Mutating an antibody Fv against a bacterial winged helix protein

The target is a bacterial winged helix DNA-binding domain-containing protein: MIHERIRLGIVSALAVNDSLSFNDLKRLMKTTDGNLSVHARKLEEADYITCTKSFEGRTPRTEYRLTAPGRRALERYLNHMESLIQATRG

The starting Fv, with its heavy chain (HC) and light chain (LC) each numbered sequentially: VH: EVQLVESGGGLVQPGGSLRLSCAASEFTISDYDMSWVRQAPGKGLEWVSVIHLRGNTYYADSVKGRFTISRDSSKNTLYLQMNSLRAEDTAVYYCAREPQDYPGWYWGQGTLVTVSS VL: DIQMTQPPSPLFASVGDRVTITCRASQSISDELAWYQQKPGKAPKLLIYKATSLESGVPSRFSGSGSETEFTLTISSLQPDDFATYYCQQGYTVPYTFGQGTKVEIK

A model of the two together, with the target as the first chain:
């Protein structure tokens, strides 16, 4: 699930921030609205991220947060990659 | 058995500072996500802050910019630095360990912080 | 923020009653819910984790059910030791949030 480049980027960015808007993620991933939306929905369906829709004044905004399952999935991925790196170097 | 012992509570005036400590035994504190949770007298539970095992920190909006969570692995101790204290910060403060694989917390006994003139 | 709603306190009950306490989340939290028991002057004690799993050392008369947005703590036959305040808590995303608590009192 999260080894895909855009989805890994989303989860990693949310691991170090309280929340990020759709536009924040678009800038960080350097991708289109459509592509970001597809990957964000896949992560949401997996319970790895959640979103809250609100208003900043009259402007609609969408805020994404990493969930506990998503953080655990990222930790499993990172631990696996660290093991691969250690085995390659050592 | 897992034990968490909070200390450093007391009476402080508004605008003052306190540092809370939570000494852990029977486990290594940096292997777990660690939280502070508070309970105002006669009120419910309110999460305050977490430090994740990788070192990332998060705060409730009510304490952002005033409180800092940290840990010292050499002393196996979690800290909460509380600055610019207000009357609404009056509460029993609990240290809590989160399991790695599932939700559910193990709690210390708490330490009372009273912010009053 | 995810709001957690419990029934108003107090909940009056007698020894031997089947007691149910509901907890409703304002959005799906999957099964990332815990139940705690708290007595006056004491720290909360974990009863149920992951919505349905009984913590070690907790009597089998306690059980948890539900997922997504609707959760229930059940005490199959209330004992004198069970008069306490019960909290649900979501661990799905920060900020972690608790229900306001439901105090079970003698009828």
């Amino acid at each position: 699930m999260i080894h895909e480049r855009i989805r890994l980027g989303i989860v990693s960015a949310l691991a170090v921030n309280d929340s990020l808007s759709f536009n924040d993620l678009k800038r960080l991933m350097k991708t289109t609205d459509g592509n970001l939306s597809v990957h964000a929905r896949k992560l949401e369906e997996a319970d790895y991220i959640t979103c809250t829709k609100s208003f900043e004044g009259r402007t609609p905004r969408t805020e994404y947060r990493l969930t506990a399952p998503g953080r655990r999935a990222l930790e499993r991925y990172l631990n696996h990659m660290e093991s691969l790196i250690q085995a390659t170097r050592g | 058995e897992v034990q968490l012992v909070e200390s450093g509570g007391g009476l402080v005036q508004p605008g003052g500072s306190l540092r809370l400590s939570c000494a852990a035994s029977e486990f290594t504190i940096s292997d777990y996500d660690m939280s502070w949770v508070r309970q105002a007298p006669g009120k419910g539970l309110e999460w305050v802050s977490v430090i994740h095992l990788r070192g990332n920190t998060y705060y409730a909006d009510s304490v952002k910019g005033r409180f800092t969570i940290s840990r010292d692995s050499s002393k196996n101790t979690l800290y909460l630095q509380m600055n610019s204290l207000r009357a609404e910060d009056t509460a029993v403060y609990y240290c809590a360990r989160e399991p790695q694989d599932y939700p559910g917390w193990y709690w210390g006994q708490g330490t009372l912080v009273t912010v009053s003139s | 923020d995810i709001q957690m709603t419990q029934p108003p306190s107090p909940l009056f009950a007698s020894v031997g009653d089947r007691v149910t306490i509901t907890c409703r989340a304002s959005q799906s939290i999957s099964d990332e819910l815990a139940w705690y028991q708290q007595k006056p002057g004491k720290a909360p004690k974990l009863l149920i984790y992951k919505a349905t799993s009984l913590e070690s050392g907790v009597p089998s008369r306690f059980s948890g059910s539900g997922s997504e947005t609707e959760f229930t703590l059940t005490i199959s036959s209330l004992q004198p030791d069970d008069f306490a305040t019960y909290y649900c808590q979501q661990g799905y995303t920060v900020p972690y949030t608790f229900g306001q608590g439901t105090k079970v009192e003698i009828k």

All structures and effects on binding described here are computed, not measured.

What happens with HC D33K, HC R54I and LC T93A? HC Asp33 forms a salt bridge with target Arg71. HC Arg54 pairs with target Glu75 and Glu82 and rests against Leu78. LC Thr93 contacts target Thr50 and hydrogen-bonds to the Leu66 backbone.

Result: The candidate scores far below the starting design and cannot be placed reliably on the target. Losing salt bridges and putting a lysine near target Arg71 are plausible causes.

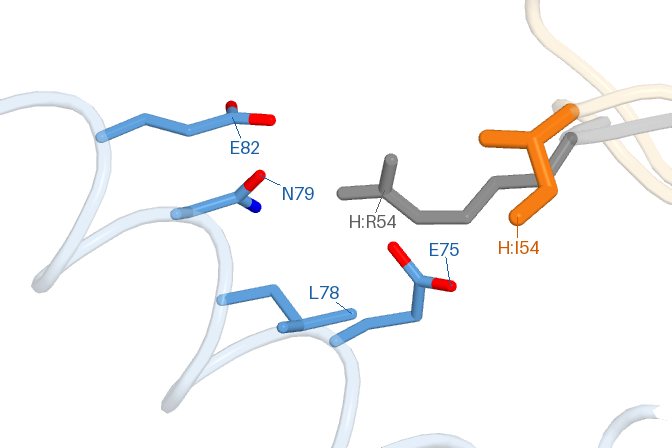
HC R54I beside target Glu75, Leu78 and Glu82, with the old side chain gray, the new one orange and target residues blue. Here and below, any dashes link polar atoms that lie close in one sampled model; only those that persist from model to model count as bonds in the text.

What about HC Q100N, D101S and Y102F with LC S30G? The three HC residues, in CDR-H3, only graze target Arg72, and LC Ser30 grazes target Asp47.

Result: The set is predicted to be highly damaging, and its binding mode is uncertain. Such faint contacts do not explain the loss.

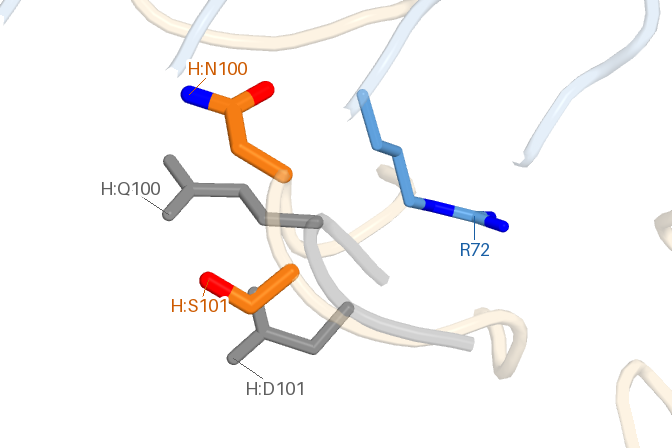
HC D101S and Q100N near target Arg72.

How do HC E98D, LC Q27Y and LC Y92F fare? HC Glu98 has no lasting target contact, and LC Gln27 hydrogen-bonds to target Thr50. LC Tyr92 lies against target Asp47, Thr67 and Pro69, hydrogen-bonding to Asp47 and, backbone to backbone, to Ala68.

Result: The calculation disfavors them and settles on no clear placement. Phenylalanine lacks tyrosine's hydroxyl, but no single mutation can be blamed.

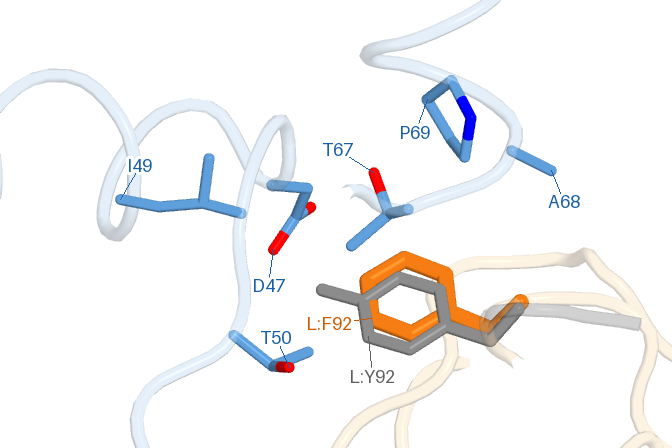
LC Y92F among target Asp47, Thr67, Ala68 and Pro69.

What follows from HC D33A, R54F and D101Y with LC E32D? HC Asp33 and Arg54 make their salt bridges, and HC Asp101 skims target Arg72. LC Glu32 pairs with that arginine and leans on target Pro69.

Result: Binding is predicted to be severely impaired, with no dependable structure. Phenylalanine cannot pair with the target's glutamates, and aspartate may fall short of Arg72.

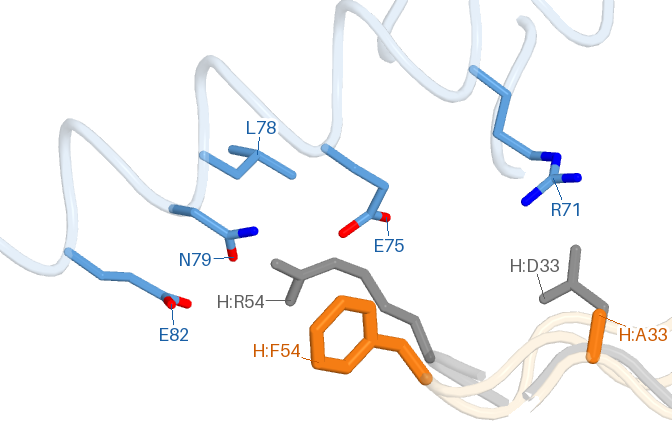
HC R54F and D33A with target Arg71, Glu75, Leu78 and Glu82.

What if LC E32D comes with HC Y58W, HC Y102N and LC G91S? LC Glu32 bridges to target Arg72, while HC Tyr58 hydrogen-bonds to the target's Ala15 backbone and contacts Asp18. HC Tyr102 and LC Gly91 brush target Arg72 and Ala68, respectively.

Result: This candidate scores far below the start, its position unresolved. The bulkier ring or the shorter acid could be responsible.

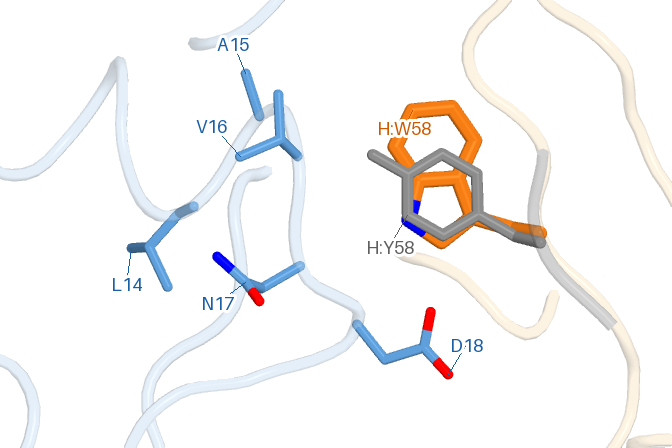
HC Y58W near target Ala15 and Asp18.

What does HC D101T do alone? The aspartate makes only glancing contact with target Arg72.

Result: It is predicted to destabilize the complex greatly, leaving no trustworthy arrangement. The negative charge may matter near Arg72 even without a salt bridge, or the aspartate may shape CDR-H3.

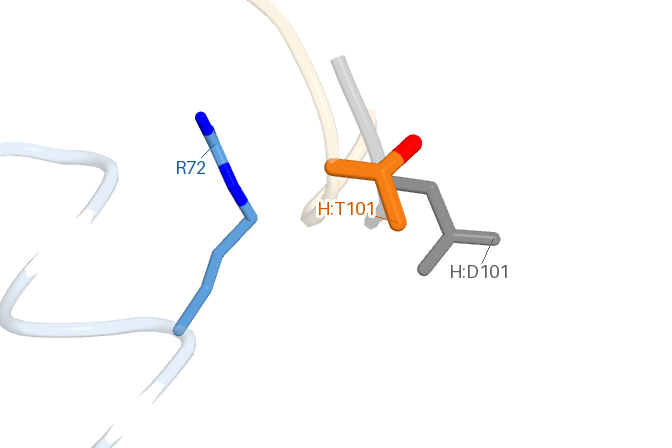
HC D101T near target Arg72.

How about HC D33Y, HC R54K and LC E32F? The old residues form salt bridges with target Arg71, with Glu75 and Glu82, and with Arg72, respectively.

Result: The calculation strongly disfavors the trio and cannot position it reliably. Lysine keeps its charge, but neutral rings replace the acids facing the target's arginines, which probably costs attraction.

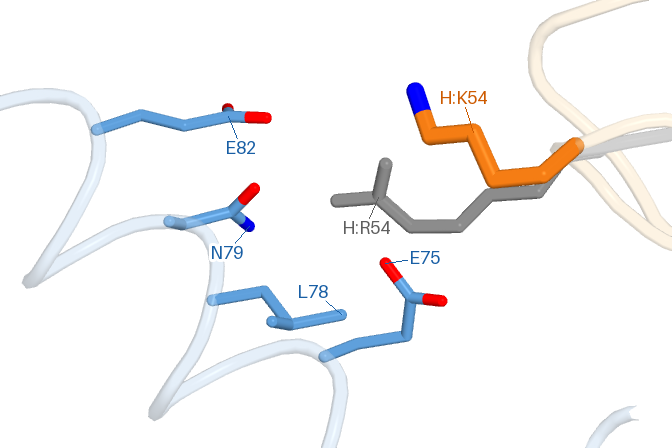
HC R54K beside target Glu75, Leu78 and Glu82.

What is the effect of LC Y92W? This CDR-L3 tyrosine covers target Asp47, Thr67 and Pro69 and hydrogen-bonds to Asp47 and Ala68.

Result: It is predicted to be tolerated, scoring about level, and is not kept. Tryptophan retains the Ala68 backbone bond and reaches target Thr50 but loses the Asp47 hydrogen bond. LC Thr93 trades its Leu66 bond for contact with target Arg65 and Thr67. Extra packing seems to offset the lost bonds.

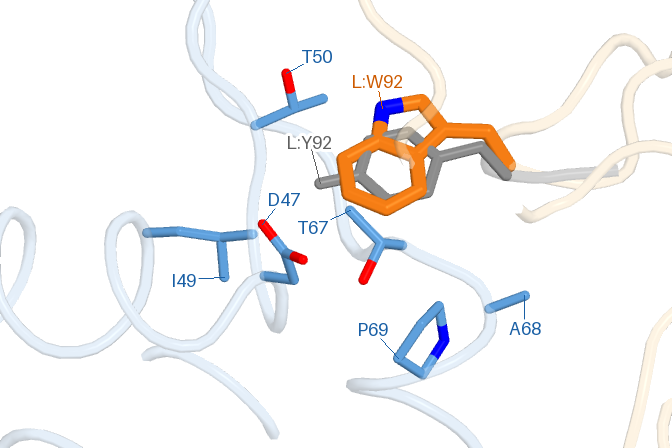
LC Y92W among target Asp47, Thr50, Thr67 and Pro69.

What comes of HC L53R? This CDR-H2 leucine sits just within reach of target Glu75.

Result: The candidate scores below the starting design, with an uncertain binding mode. Arginine might be expected to suit a glutamate, so the contacts offer no explanation.

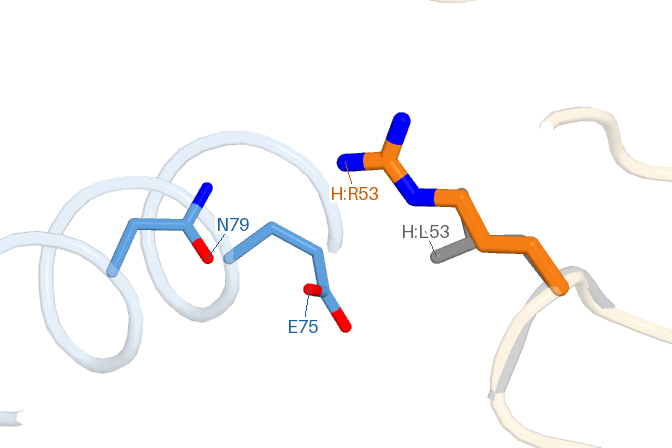
HC L53R near target Glu75 and Asn79.

What if HC E98D and Y102R accompany LC Y92W and T93I? HC Glu98 has no stable contact, and HC Tyr102 grazes target Arg72. LC Tyr92 covers the Asp47 and Pro69 patch, and LC Thr93 meets target Thr50 and Leu66.

Result: The combination is predicted to improve binding and becomes the best design so far. Neither new HC residue holds a target contact. LC Trp92 again reaches Thr50, and LC Ile93 nestles against target Arg65 and Thr67. LC Ser30 gains a hydrogen bond to Asp47, the LC Val94 backbone gains one to Arg65, and HC Leu53 settles against Glu75, while LC Gln27 releases Thr50. A snugger CDR-L3 may explain the gain, though the credit cannot be divided.

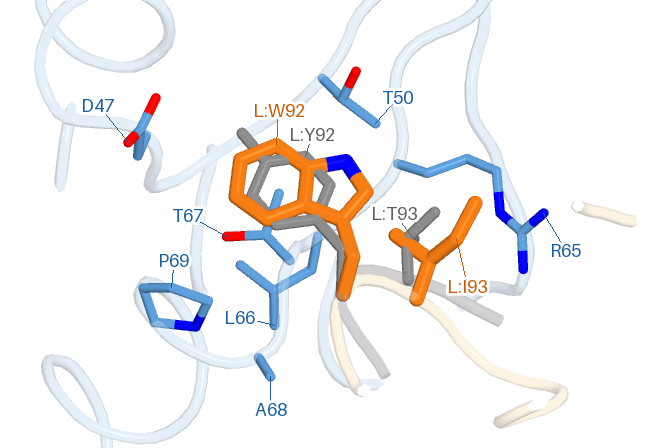
LC Y92W and T93I with target Asp47, Thr50, Arg65, Thr67 and Pro69.

How does this design respond to HC D33A, N56I and D98E? HC Asp33 pairs with target Arg71 but now also lies near the like-charged Glu75. HC Asn56 hydrogen-bonds to the target's Ala15 backbone, and HC Asp98 has no steady partner.

Result: These mutations are predicted to be advantageous and are carried forward. HC Ala33 makes no lasting contact, HC Ile56 lightly meets target Ala15, Val16 and Arg71, and the restored HC Glu98 forms a salt bridge with Arg72. HC Tyr58 shifts from Ala15 to Arg71. Relieved repulsion and a longer acid may both help.

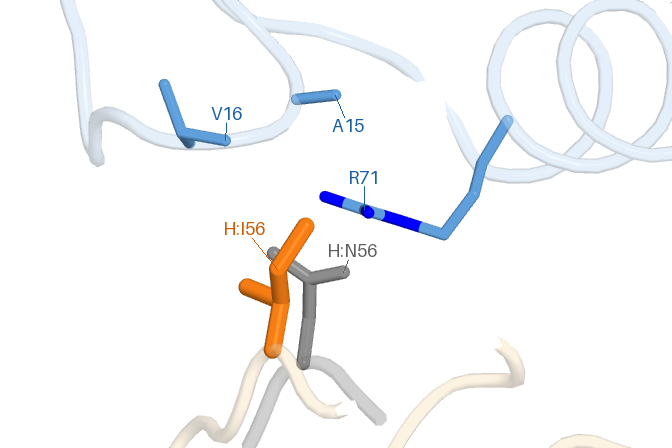
HC N56I near target Ala15, Val16 and Arg71.

What about HC L53F, I56T and E98D? HC Leu53 rests on target Glu75, HC Ile56 skims Ala15, Val16 and Arg71, and HC Glu98 pairs with Arg72.

Result: The candidate scores far below the best design so far and has no reliable placement. Shortening the acid may break its salt bridge, which could matter more with HC Asp33 gone, but the other mutations may contribute.

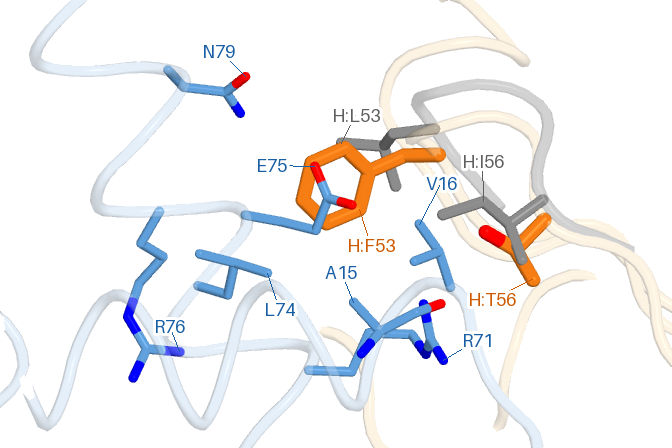
HC L53F and I56T with target Ala15, Val16, Arg71 and Glu75.

What does HC L53R do in the current design? The leucine lies against target Glu75.

Result: Here it is predicted to stabilize the complex, and it is kept. Arginine lies along Glu75 without a salt bridge, and HC Tyr58 regains its bond to the Ala15 backbone. Since the same mutation scored lower earlier, its value apparently depends on the surrounding residues.

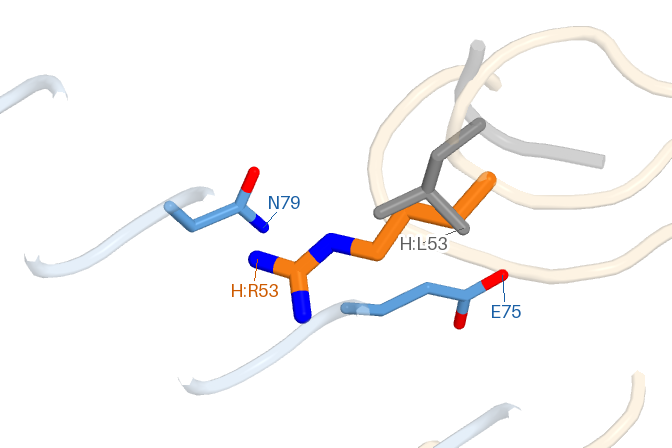
HC L53R beside target Glu75 and Asn79.

What changes with HC Y58H? The tyrosine hydrogen-bonds to the target's Ala15 backbone.

Result: The calculation finds little difference, so tyrosine stays. Histidine keeps that bond and adds others to target Asp18 and Arg71. HC Ile56 contacts Val16, HC Lys64 pairs with Asp18, and LC Asp1 pairs with Arg65. These additions bring no predicted gain, perhaps because polar groups must shed water to pair.

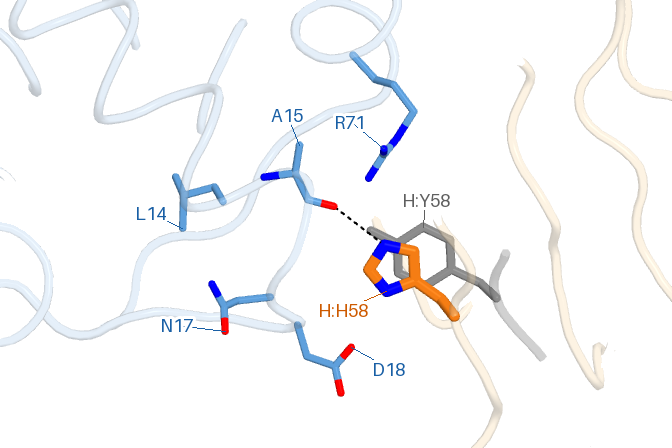
HC Y58H with target Ala15, Asp18 and Arg71.

And HC H52E? The histidine lies against target Arg71 and hydrogen-bonds to it.

Result: The mutation is predicted to impair binding sharply and is dropped. Despite its opposite charge, glutamate scarcely reaches Arg71, and a hydrogen bond to target Asn79 passes from HC Arg54 to HC Arg53. The ring's fit probably matters more than charge here.

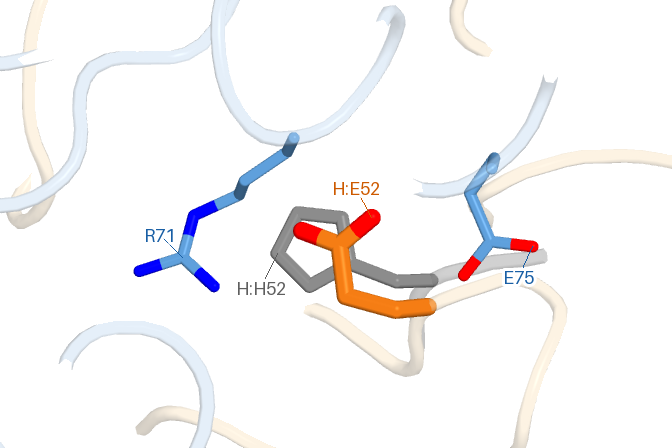
HC H52E near target Arg71 and Glu75.

The best design overall carries HC D33A, L53R, N56I and Y102R with LC Y92W and T93I. It scores far above the start, and its modelled interface is moderately confident: VH: EVQLVESGGGLVQPGGSLRLSCAASEFTISDYAMSWVRQAPGKGLEWVSVIHRRGITYYADSVKGRFTISRDSSKNTLYLQMNSLRAEDTAVYYCAREPQDRPGWYWGQGTLVTVSS VL: DIQMTQPPSPLFASVGDRVTITCRASQSISDELAWYQQKPGKAPKLLIYKATSLESGVPSRFSGSGSETEFTLTISSLQPDDFATYYCQQGWIVPYTFGQGTKVEIK

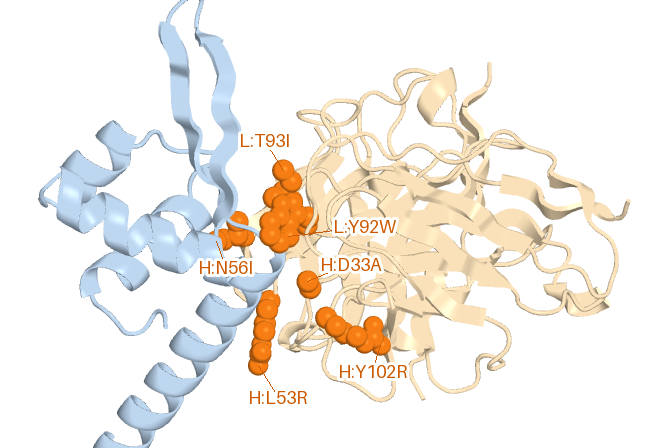
The final complex, with the target pale blue, the binder pale orange and side chains that differ from the start as orange spheres.

Along the target's helix from Arg71 to Glu82, the predictions favor glutamates at HC 98 and LC 32 facing the arginines, and histidine at HC 52 against Arg71. They favor arginine at HC 54 spanning Glu75, Leu78, Asn79 and Glu82 and, in the final context, arginine at HC 53. Near target Ala15, they accept isoleucine at HC 56 and a hydrogen-bonding tyrosine or histidine at HC 58. Over target Asp47, Thr50 and Arg65 to Pro69, they favor a large aromatic at LC 92 paired with isoleucine at LC 93, supported by backbone hydrogen bonds and LC Ser30.

The calculation argues against glutamate at HC 52 and against replacing HC Asp101, however slight its contact looks. Every candidate altering HC Arg54 or LC Glu32 also scores far lower, though those mutations always come with others.